A nanobody against a bacterial thioredoxin-like domain

A glutamate on one of the target's strands stood out at this site, because the starting nanobody met it through both backbone hydrogen bonds and side-chain contact. The target was a bacterial thioredoxin-like fold domain-containing protein. All structures and effects on binding described here were computed, and none was tested by experiment.

Target sequence: MHITFVKKILANGEPCQKCADVEKQLVKSGNMGRISETLIADERDPDSAGMVLAKELEVQRAPFFVVDHENGEEKVYTVYFKFAKEVLGKESSSVDKGKETLNDNPDLDFI

Starting nanobody sequence: QVQLVESGGGLVQPGRSLRLSCAASGYISRFFYVAWYRQAPGKQRELVASIHRDRYTYYADSVKGRFTISRDNGKNTVYLQMNSLKPEDTAVYYCNVGGREYWGQGTQVTVSS

This is the structural model for those sequences.
């Protein structure tokens, strides 16, 4: 099984907040090691690997995952909760994700 | 850890062909993304061709029908076959594996009379 994680950099040069939240959840759950390859979709660079792949797959949202099985089957996940349930085996809970989101709001925590 | 070394560049006349090779010192089979980029003097680097899992193949419009990207995981090598070369193909060509992670040092291609 090969897992490609695609995360976005916005046109203003800032990291995509949803991508950062998903990556943090992967680290918290100990699943970041399951990711085989990370590609960057940089909105400032249409030639970036993640932008090119998103275009070929007709994916409009980030982050997303491309899961390739050894039998040749491919599945694209644009919803992290579904990816976590079907691929990671339910290691993320809505309670833990809710707590993490509240603690990670940069507008509330920045001095 | 992967190290990449490009070769096969040189000076050629318009209409001729070159085959670029990118030899890797580590496993490239774990990476589905492989690409060739190029950069001409005073220009931004541009994507020439890429493959993701042998399923999604991209070519820049300027090279479509003339260039072919391929990979041989058994030889740990990525190739770019460049046919019908034009002066505007003059650039340093870079191999990329895994998106931003692994880059070669580049090989010069010069197309001129």
């Amino acid at each position: 099984m090969h897992i490609t994680f695609v995360k976005k950099i916005l046109a203003n040069g800032e990291p995509c907040q949803k991508c950062a939240d998903v990556e943090k959840q992967l680290v918290k759950s100990g699943n970041m090691g399951r990711i085989s390859e990370t590609l960057i979709a940089d909105e400032r660079d249409p030639d970036s690997a993640g932008m090119v792949l998103a275009k070929e797959l007709e994916v409009q949202r980030a982050p997303f995952f491309v899961v390739d099985h050894e039998n040749g089957e491919e599945k694209v996940y644009t919803v992290y909760f579904k990816f976590a349930k079907e691929v990671l085996g339910k290691e993320s809970s809505s309670v833990d994700k809710g707590k993490e989101t509240l603690n990670d709001n940069p507008d509330l925590d920045f001095i | 850890q992967v190290q990449l070394v490009e070769s096969g560049g040189g000076l050629v006349q318009p209409g001729r062909s070159l085959r670029l090779s990118c030899a890797a010192s580590g496993y490239i089979s774990r990476f589905f993304y492989v690409a060739w980029y190029r950069q001409a003097p005073g220009k931004q680097r541009e994507l020439v061709a890429s493959i993701h899992r042998d399923r999604y193949t991209y070519y820049a419009d300027s090279v479509k029908g003339r260039f072919t990207i391929s990979r041989d995981n058994g030889k740990n090598t990525v190739y770019l076959q460049m046919n019908s070369l034009k002066p505007e193909d003059t650039a340093v060509y870079y191999c990329n594996v895994g998106g931003r992670e692994y880059w070669g040092q580049g090989t010069q291609v010069t197309v001129s009379s």

Numbering is sequential along each chain and follows no antibody scheme. The glutamate was target Glu37, hydrogen bonded to the backbone of binder Phe32 and Tyr33 in CDR1, the first binding loop. Nearby, target Leu39 and the helix residues Ala49, Val52, Leu53 and Leu57 formed a nonpolar patch. CDR2 reached from that patch to target Thr4, Asp68 and Glu74, while CDR3 touched target Ile40. A script chose the replacements, all in the binder, and each variant was built on the running best and compared with it.

Looked at Tyr56 to Asn with Gly99 to Phe. The predicted call was a large reduction in binding. Tyr56 in CDR2 had lain against target Leu53, Glu56 and Leu57 and hydrogen bonded to Glu74, while Gly99 in CDR3 grazed Leu39 and Ala49. The variant could not be placed reliably on the target. Lost ring surface at 56 or crowding at 99 could have been responsible.

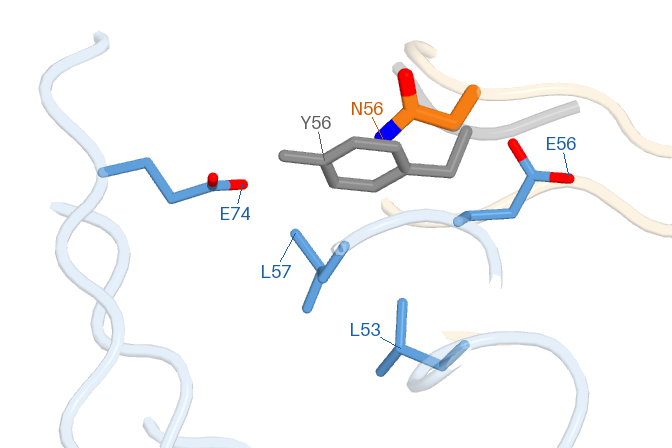
Tyr56 to Asn, overlaid on the earlier pose near target Leu53, Glu56, Leu57 and Glu74, with the old side chain gray, the new one orange and target residues blue. In every panel, a dashed line is a polar contact in that particular model; only those that persist from model to model count as bonds in the text.

Predicted binding to the target under Tyr33 to Arg was severely impaired. The tyrosine had covered target Leu39 and Ala49, and with arginine no dependable complex emerged. A flexible, charged side chain probably suited that nonpolar surface poorly, even with acidic residues nearby.

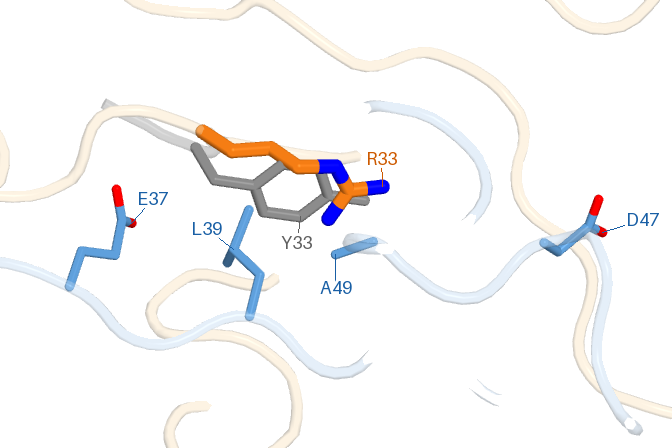
Tyr33 to Arg, overlaid on the earlier pose near target Glu37, Leu39, Asp47 and Ala49.

On the matter of Tyr33 to Arg with His52 to Asn, modelled binding suffered badly. His52 in CDR2 had hydrogen bonded to target Thr4 and rested against Leu53. The binding position was again uncertain. Since Arg33 had done as much alone, this said little about asparagine beyond its failure to compensate.

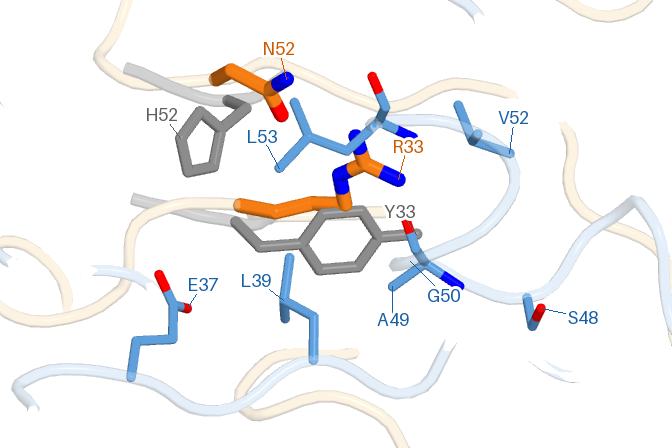
Tyr33 to Arg and His52 to Asn, overlaid on the earlier pose near target Glu37, Leu39, Ala49 and Leu53.

For the His52 to Tyr variant, the predicted strength of binding grew greatly. Tyrosine kept the hydrogen bond to target Thr4 and the contact with Leu53, pressed against Thr4 as well, and added a hydrogen bond to Asp68. Its longer ring apparently spanned the nonpolar surface and delivered a hydroxyl to the polar groups beyond. This became the running best.

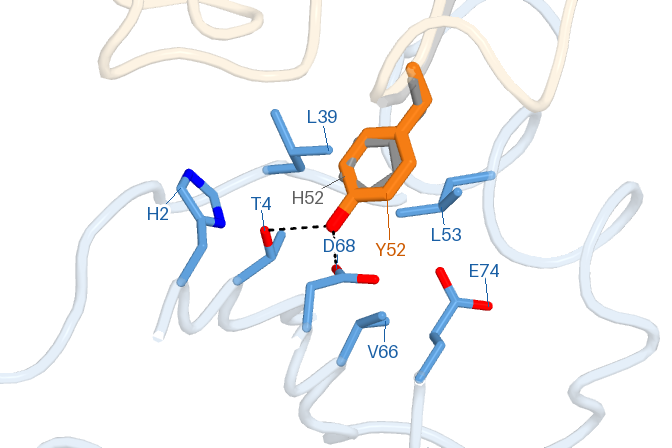
His52 to Tyr, with target Thr4, Leu53, Val66 and Asp68.

Looked at Gly99 to Arg with Arg100 to Leu, both in CDR3. The predicted call was much weaker binding. Arg100 had touched target Ile40 and formed a salt bridge with Asp42, which leucine cannot do. Arginine at 99 also brought bulk and charge close to target Leu39 and Ala49. No reliable arrangement was found, and the two effects could not be separated.

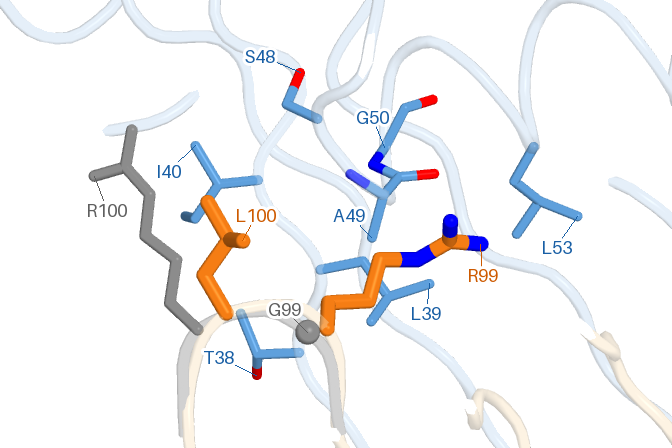
Gly99 to Arg and Arg100 to Leu, overlaid on the earlier pose near target Leu39, Ile40 and Ala49.

Expected binding under Tyr52 to Phe with Arg55 to Leu was impaired. Phe52 sat against target Thr4, Leu39, Leu53 and Val66, but without a hydroxyl it lost the hydrogen bonds to Thr4 and Asp68. Arg55 in CDR2 had only brushed target Gly72 and Glu74, and leucine made no lasting contact. Binder Arg53 picked up a salt bridge to Glu74, and binder Leu47 met target Val52. The missing hydroxyl seemed the likelier cause, though it was not isolated.

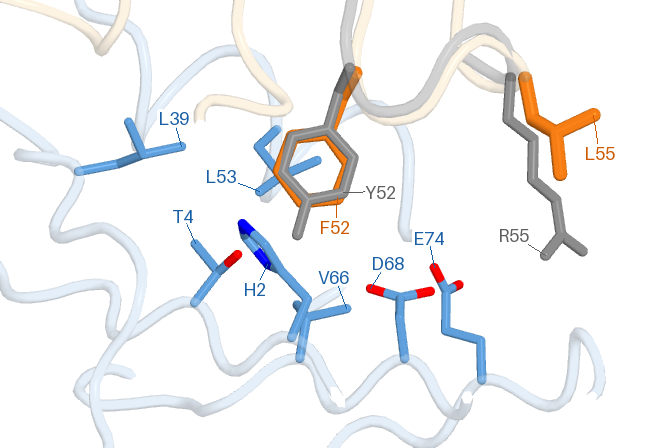
Tyr52 to Phe and Arg55 to Leu, with target Thr4, Leu53, Asp68 and Glu74.

On the matter of Tyr33 to Phe with Thr57 to Ser, computed binding improved. Phe33 kept the backbone hydrogen bond to target Glu37 and still covered Leu39 and Ala49, so the hydroxyl appeared dispensable here. Ser57 in CDR2 lightly touched target Glu56, where threonine had made no regular contact, and framework Leu47 gained contact with target Val52. These small shifts did not show which replacement helped. Both were carried into the new running best.

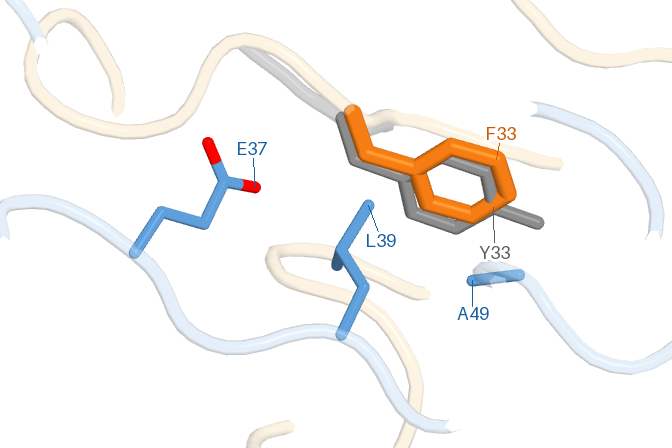
Tyr33 to Phe, with target Glu37, Leu39 and Ala49.

For the Phe33 to Ile and Gly98 to Pro variant, the predicted strength of binding shrank sharply. Isoleucine replaced the flat ring over target Leu39 and Ala49 with a shorter, branched group. Gly98 in CDR3 had skimmed target Glu37, Thr38 and Leu39, and proline would restrict the backbone there. Either might explain why the complex could not be modelled with confidence.

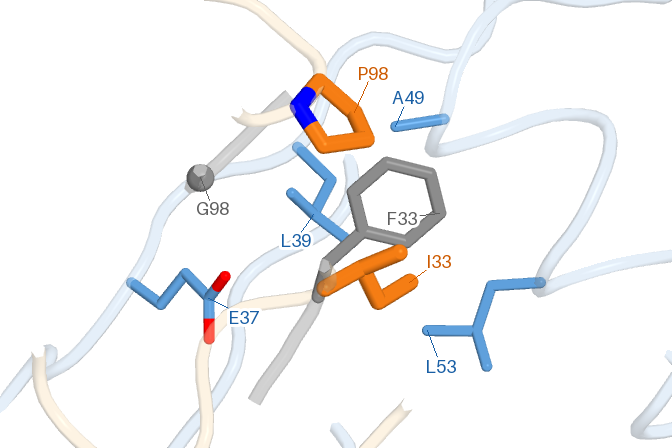
Phe33 to Ile and Gly98 to Pro, overlaid on the earlier pose near target Glu37, Leu39 and Ala49.

Looked at Ser57 to Ala with Tyr58 to Phe, both in CDR2. The predicted call was essentially no change in binding. Ala57 grazed target Glu56 as serine had, and Phe58 rested on Val52 as tyrosine had. Neither hydroxyl had been hydrogen bonding to the target, which probably made them easy to lose. The running best stayed as it was.

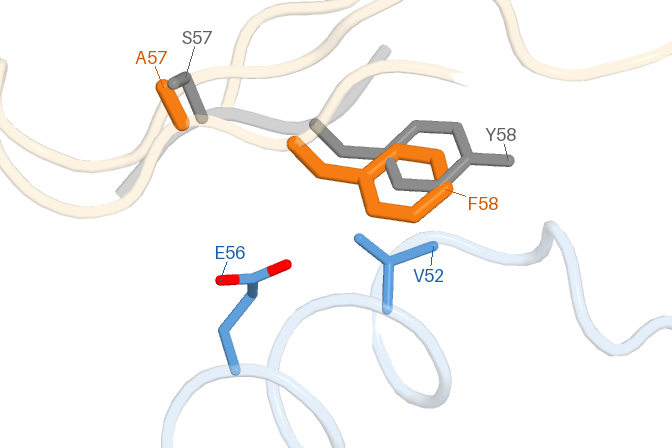
Tyr58 to Phe and Ser57 to Ala, with target Val52 and Glu56.

Modelled binding to the target under Tyr52 to Asp was heavily impaired. In the running best, tyrosine bonded to target Thr4 and Asp68 and lay against Leu53 and Val66. With aspartate, the nanobody found no convincing position. The short side chain probably left that nonpolar surface uncovered while bringing negative charge toward target Asp68 and Glu74.

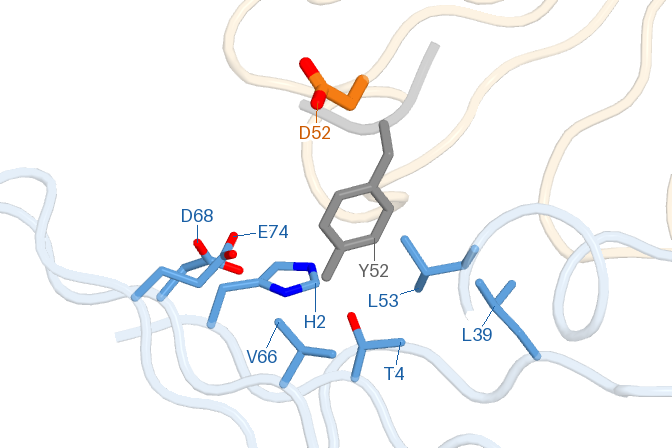
Tyr52 to Asp, overlaid on the earlier pose near target Thr4, Leu53, Val66 and Asp68.

On the matter of Tyr52 to Lys with Tyr56 to Phe, predicted binding suffered greatly. Lysine removed the ring beside target Leu53 and Val66, and phenylalanine removed the hydroxyl available to target Glu74. The placement became unreliable. A positive charge near the acidic residues was apparently not enough to offset the combined losses.

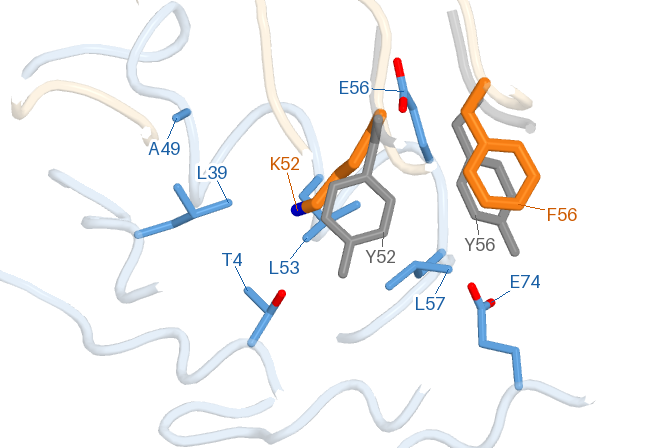
Tyr52 to Lys and Tyr56 to Phe, overlaid on the earlier pose near target Thr4, Leu53, Leu57 and Glu74.

For the Ser57 to Ala and Gly99 to Leu variant, the expected strength of binding fell steeply. No trustworthy complex was obtained. Ala57 had already been tolerated alongside Phe58, so suspicion fell on Leu99. Phenylalanine, arginine and leucine at 99 had each now accompanied a large loss, suggesting little room beside target Leu39 and Ala49, although none was tried alone.

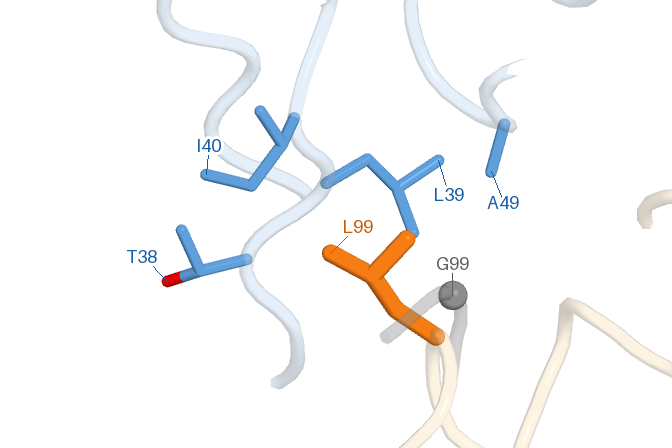
Gly99 to Leu, with target Thr38, Leu39, Ile40 and Ala49.

Looked at Phe32 to Tyr with Tyr52 to Arg. The predicted call was reduced binding. Arg52 formed salt bridges with target Glu56 and Glu74 but gave up the bonds to Thr4 and Asp68. Tyr32 left target His2, reached Leu53 and Val66, and hydrogen bonded to Glu74. Binder Phe33 lost its backbone bond to Glu37, and binder Arg55 its salt bridge to Glu74. The interface seemed to have rearranged, and the new contacts, including one from binder Ser50 to target Glu56, did not repay the losses.

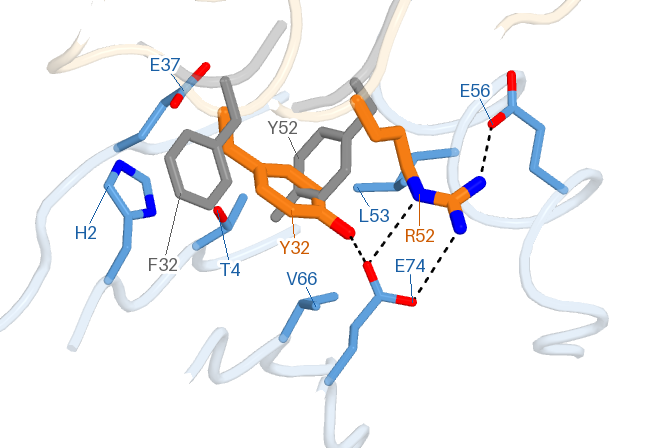
Phe32 to Tyr and Tyr52 to Arg, with target His2, Thr4, Glu37, Glu56 and Glu74.

Computed binding under Arg53 to Ser with Tyr56 to His was strongly impaired. Arg53 in CDR2 had formed a salt bridge with target Asp68, and Tyr56 had lain along Glu56 and Leu57 while bonding to Glu74. Both new side chains were shorter and may have fallen short of those partners. With no well-defined complex, neither could be singled out.

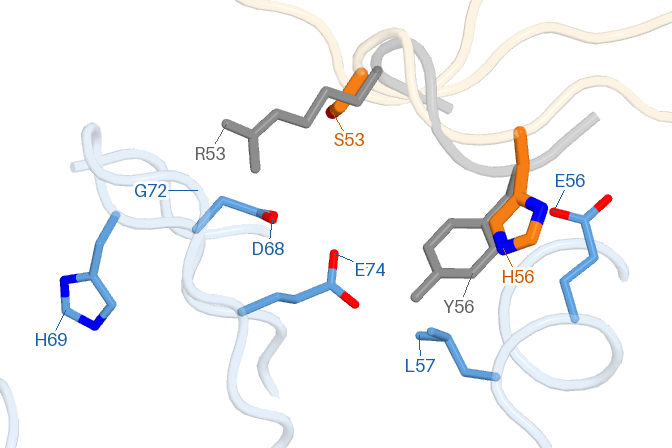
Tyr56 to His and Arg53 to Ser, overlaid on the earlier pose near target Glu56, Leu57, Asp68 and Glu74.

On the matter of Phe33 to Leu, modelled binding suffered severely. Leucine nevertheless kept the backbone bond to target Glu37 and the contacts with Leu39 and Ala49. Binder Leu47 lost touch with target Val52, while binder Arg100 gained a salt bridge to target Asp45. These changes hardly explained so large a drop. A broad aromatic ring may fill this spot better than a smaller aliphatic group.

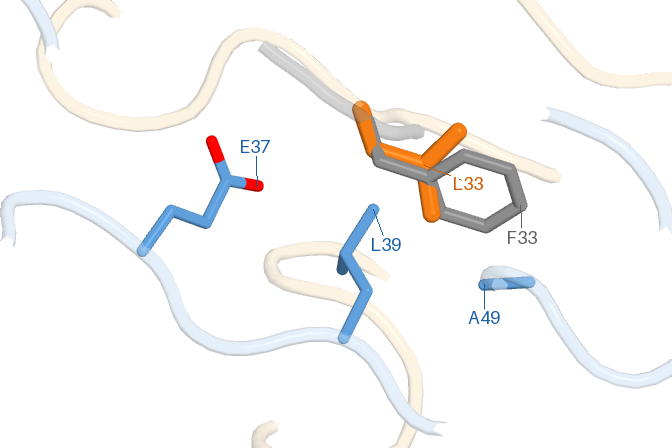
Phe33 to Leu, with target Glu37, Leu39 and Ala49.

For the Phe33 to Arg and Tyr52 to Asn variant, the predicted strength of binding shrank drastically. The pair removed both the ring over target Leu39 and Ala49 and the ring reaching Thr4 and Asp68, and no credible arrangement remained. This agreed with the earlier Arg33 results and again left asparagine's own effect unknown.

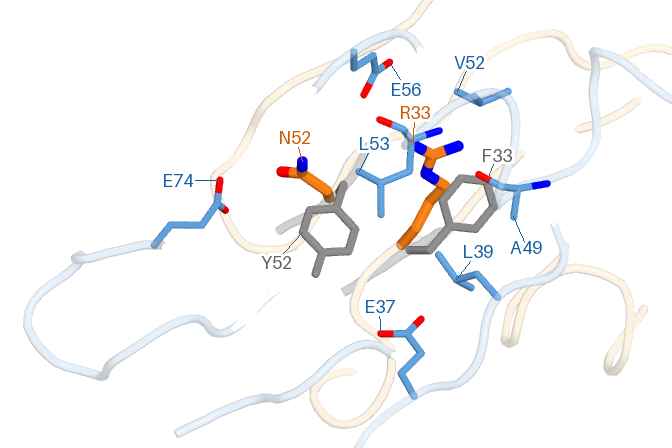
Phe33 to Arg and Tyr52 to Asn, overlaid on the earlier pose near target Glu37, Leu39, Ala49 and Leu53.

Looked at Arg53 to Ile with Gly98 to Pro. The predicted call was far weaker binding. Isoleucine could not keep the salt bridge to target Asp68, and proline would stiffen CDR3 beside target Glu37. The nanobody's position was unresolved. Both sites had now been altered in more than one large loss, but never alone.

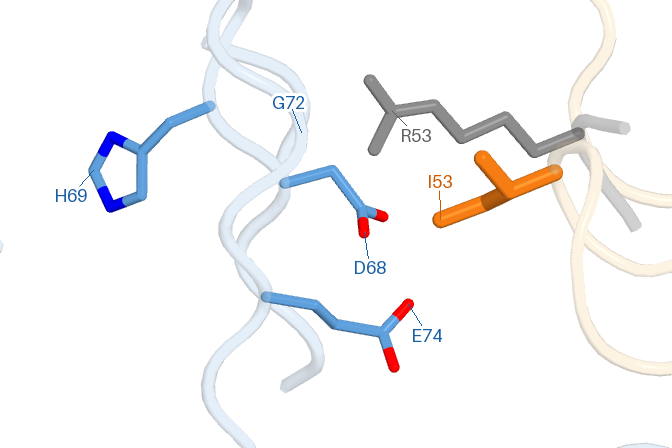
Arg53 to Ile, with target Asp68, His69, Gly72 and Glu74.

Predicted binding under Phe32 to Tyr with Gly98 to Ser was improved. Ser98 sat against target Glu37 and hydrogen bonded to it, where glycine had only skimmed the strand. Tyr32 kept phenylalanine's contacts with target His2, Glu37 and Asp68, suggesting that Arg52 had driven the earlier rearrangement. Binder Phe33 gained contact with target Val52, while binder Arg30 lost its backbone bond to His2 and Phe31 eased away from Glu37. The serine bond was a plausible source of the gain, but was not isolated. This pair joined the running best.

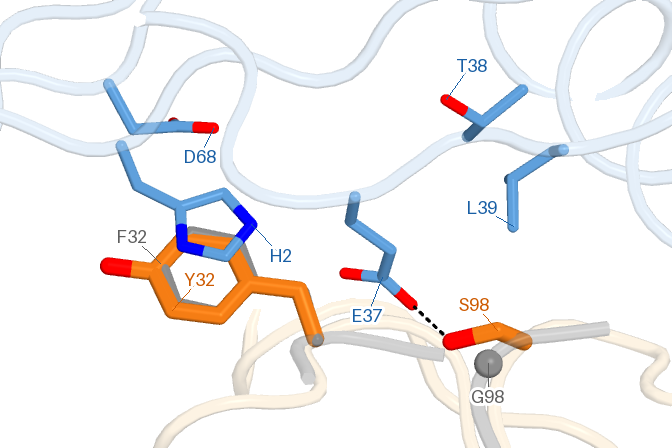
Phe32 to Tyr and Gly98 to Ser, with target His2, Glu37, Thr38 and Asp68.

On the matter of Phe31 to Ile with Phe33 to Leu, expected binding suffered. Position 31 in CDR1 only grazed target Glu37 with either side chain. Leu33 held on to Glu37, Leu39 and Ala49 but no longer reached Val52, and the return of the backbone bond from binder Arg30 to target His2 did not compensate. Given its earlier result alone, leucine was the likelier cause.

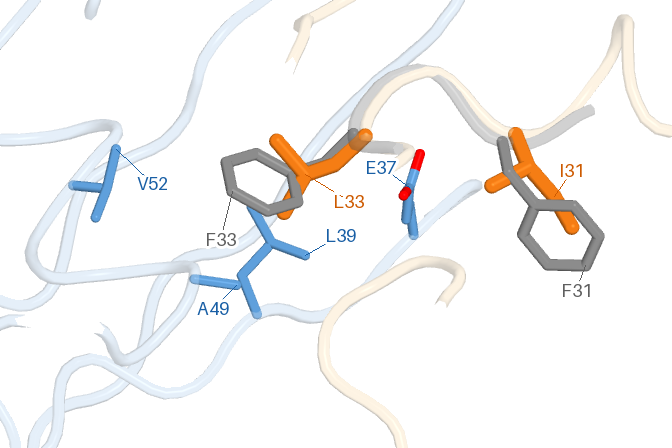
Phe33 to Leu and Phe31 to Ile, with target Glu37, Leu39, Ala49 and Val52.

The best design overall carried Phe32 to Tyr, Tyr33 to Phe, His52 to Tyr, Thr57 to Ser and Gly98 to Ser. It was predicted to bind far better than the starting nanobody, with a confidently modelled interface.

Final nanobody sequence: QVQLVESGGGLVQPGRSLRLSCAASGYISRFYFVAWYRQAPGKQRELVASIYRDRYSYYADSVKGRFTISRDNGKNTVYLQMNSLKPEDTAVYYCNVSGREYWGQGTQVTVSS

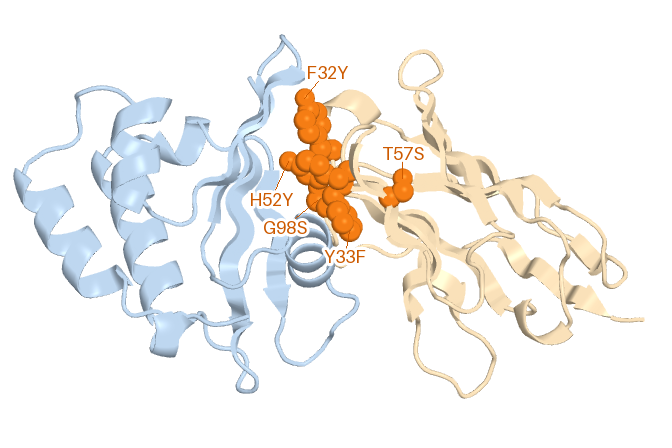
The whole final complex, with the target pale blue, the binder pale orange and side chains that differ from the start shown as orange spheres.

The predictions favored aromatic rings over this target's nonpolar patch, with hydroxyls where a polar partner was in reach. Binder position 52 did best as tyrosine, covering target Leu53 and Val66 while bonding to Thr4 and Asp68. Position 33 favored phenylalanine or tyrosine over target Leu39 and Ala49. Target Glu37 was held by the backbone of binder residues 32 and 33 and by a small hydrogen bond donor, Ser98. Framework Tyr37 and Leu47 met target Asp47, and either ring tried at binder position 58 served against target Val52.

On less direct evidence from paired replacements, the predictions also favored keeping binder Arg53 against target Asp68, Tyr56 and Arg55 against target Glu74, and glycine at 99. They argued against arginine or aliphatic side chains at 33, charged ones at 52, proline at 98 and bulk at 99. Despite the site's many acidic residues, no variant that traded an interface ring for a positive charge was predicted to bind better.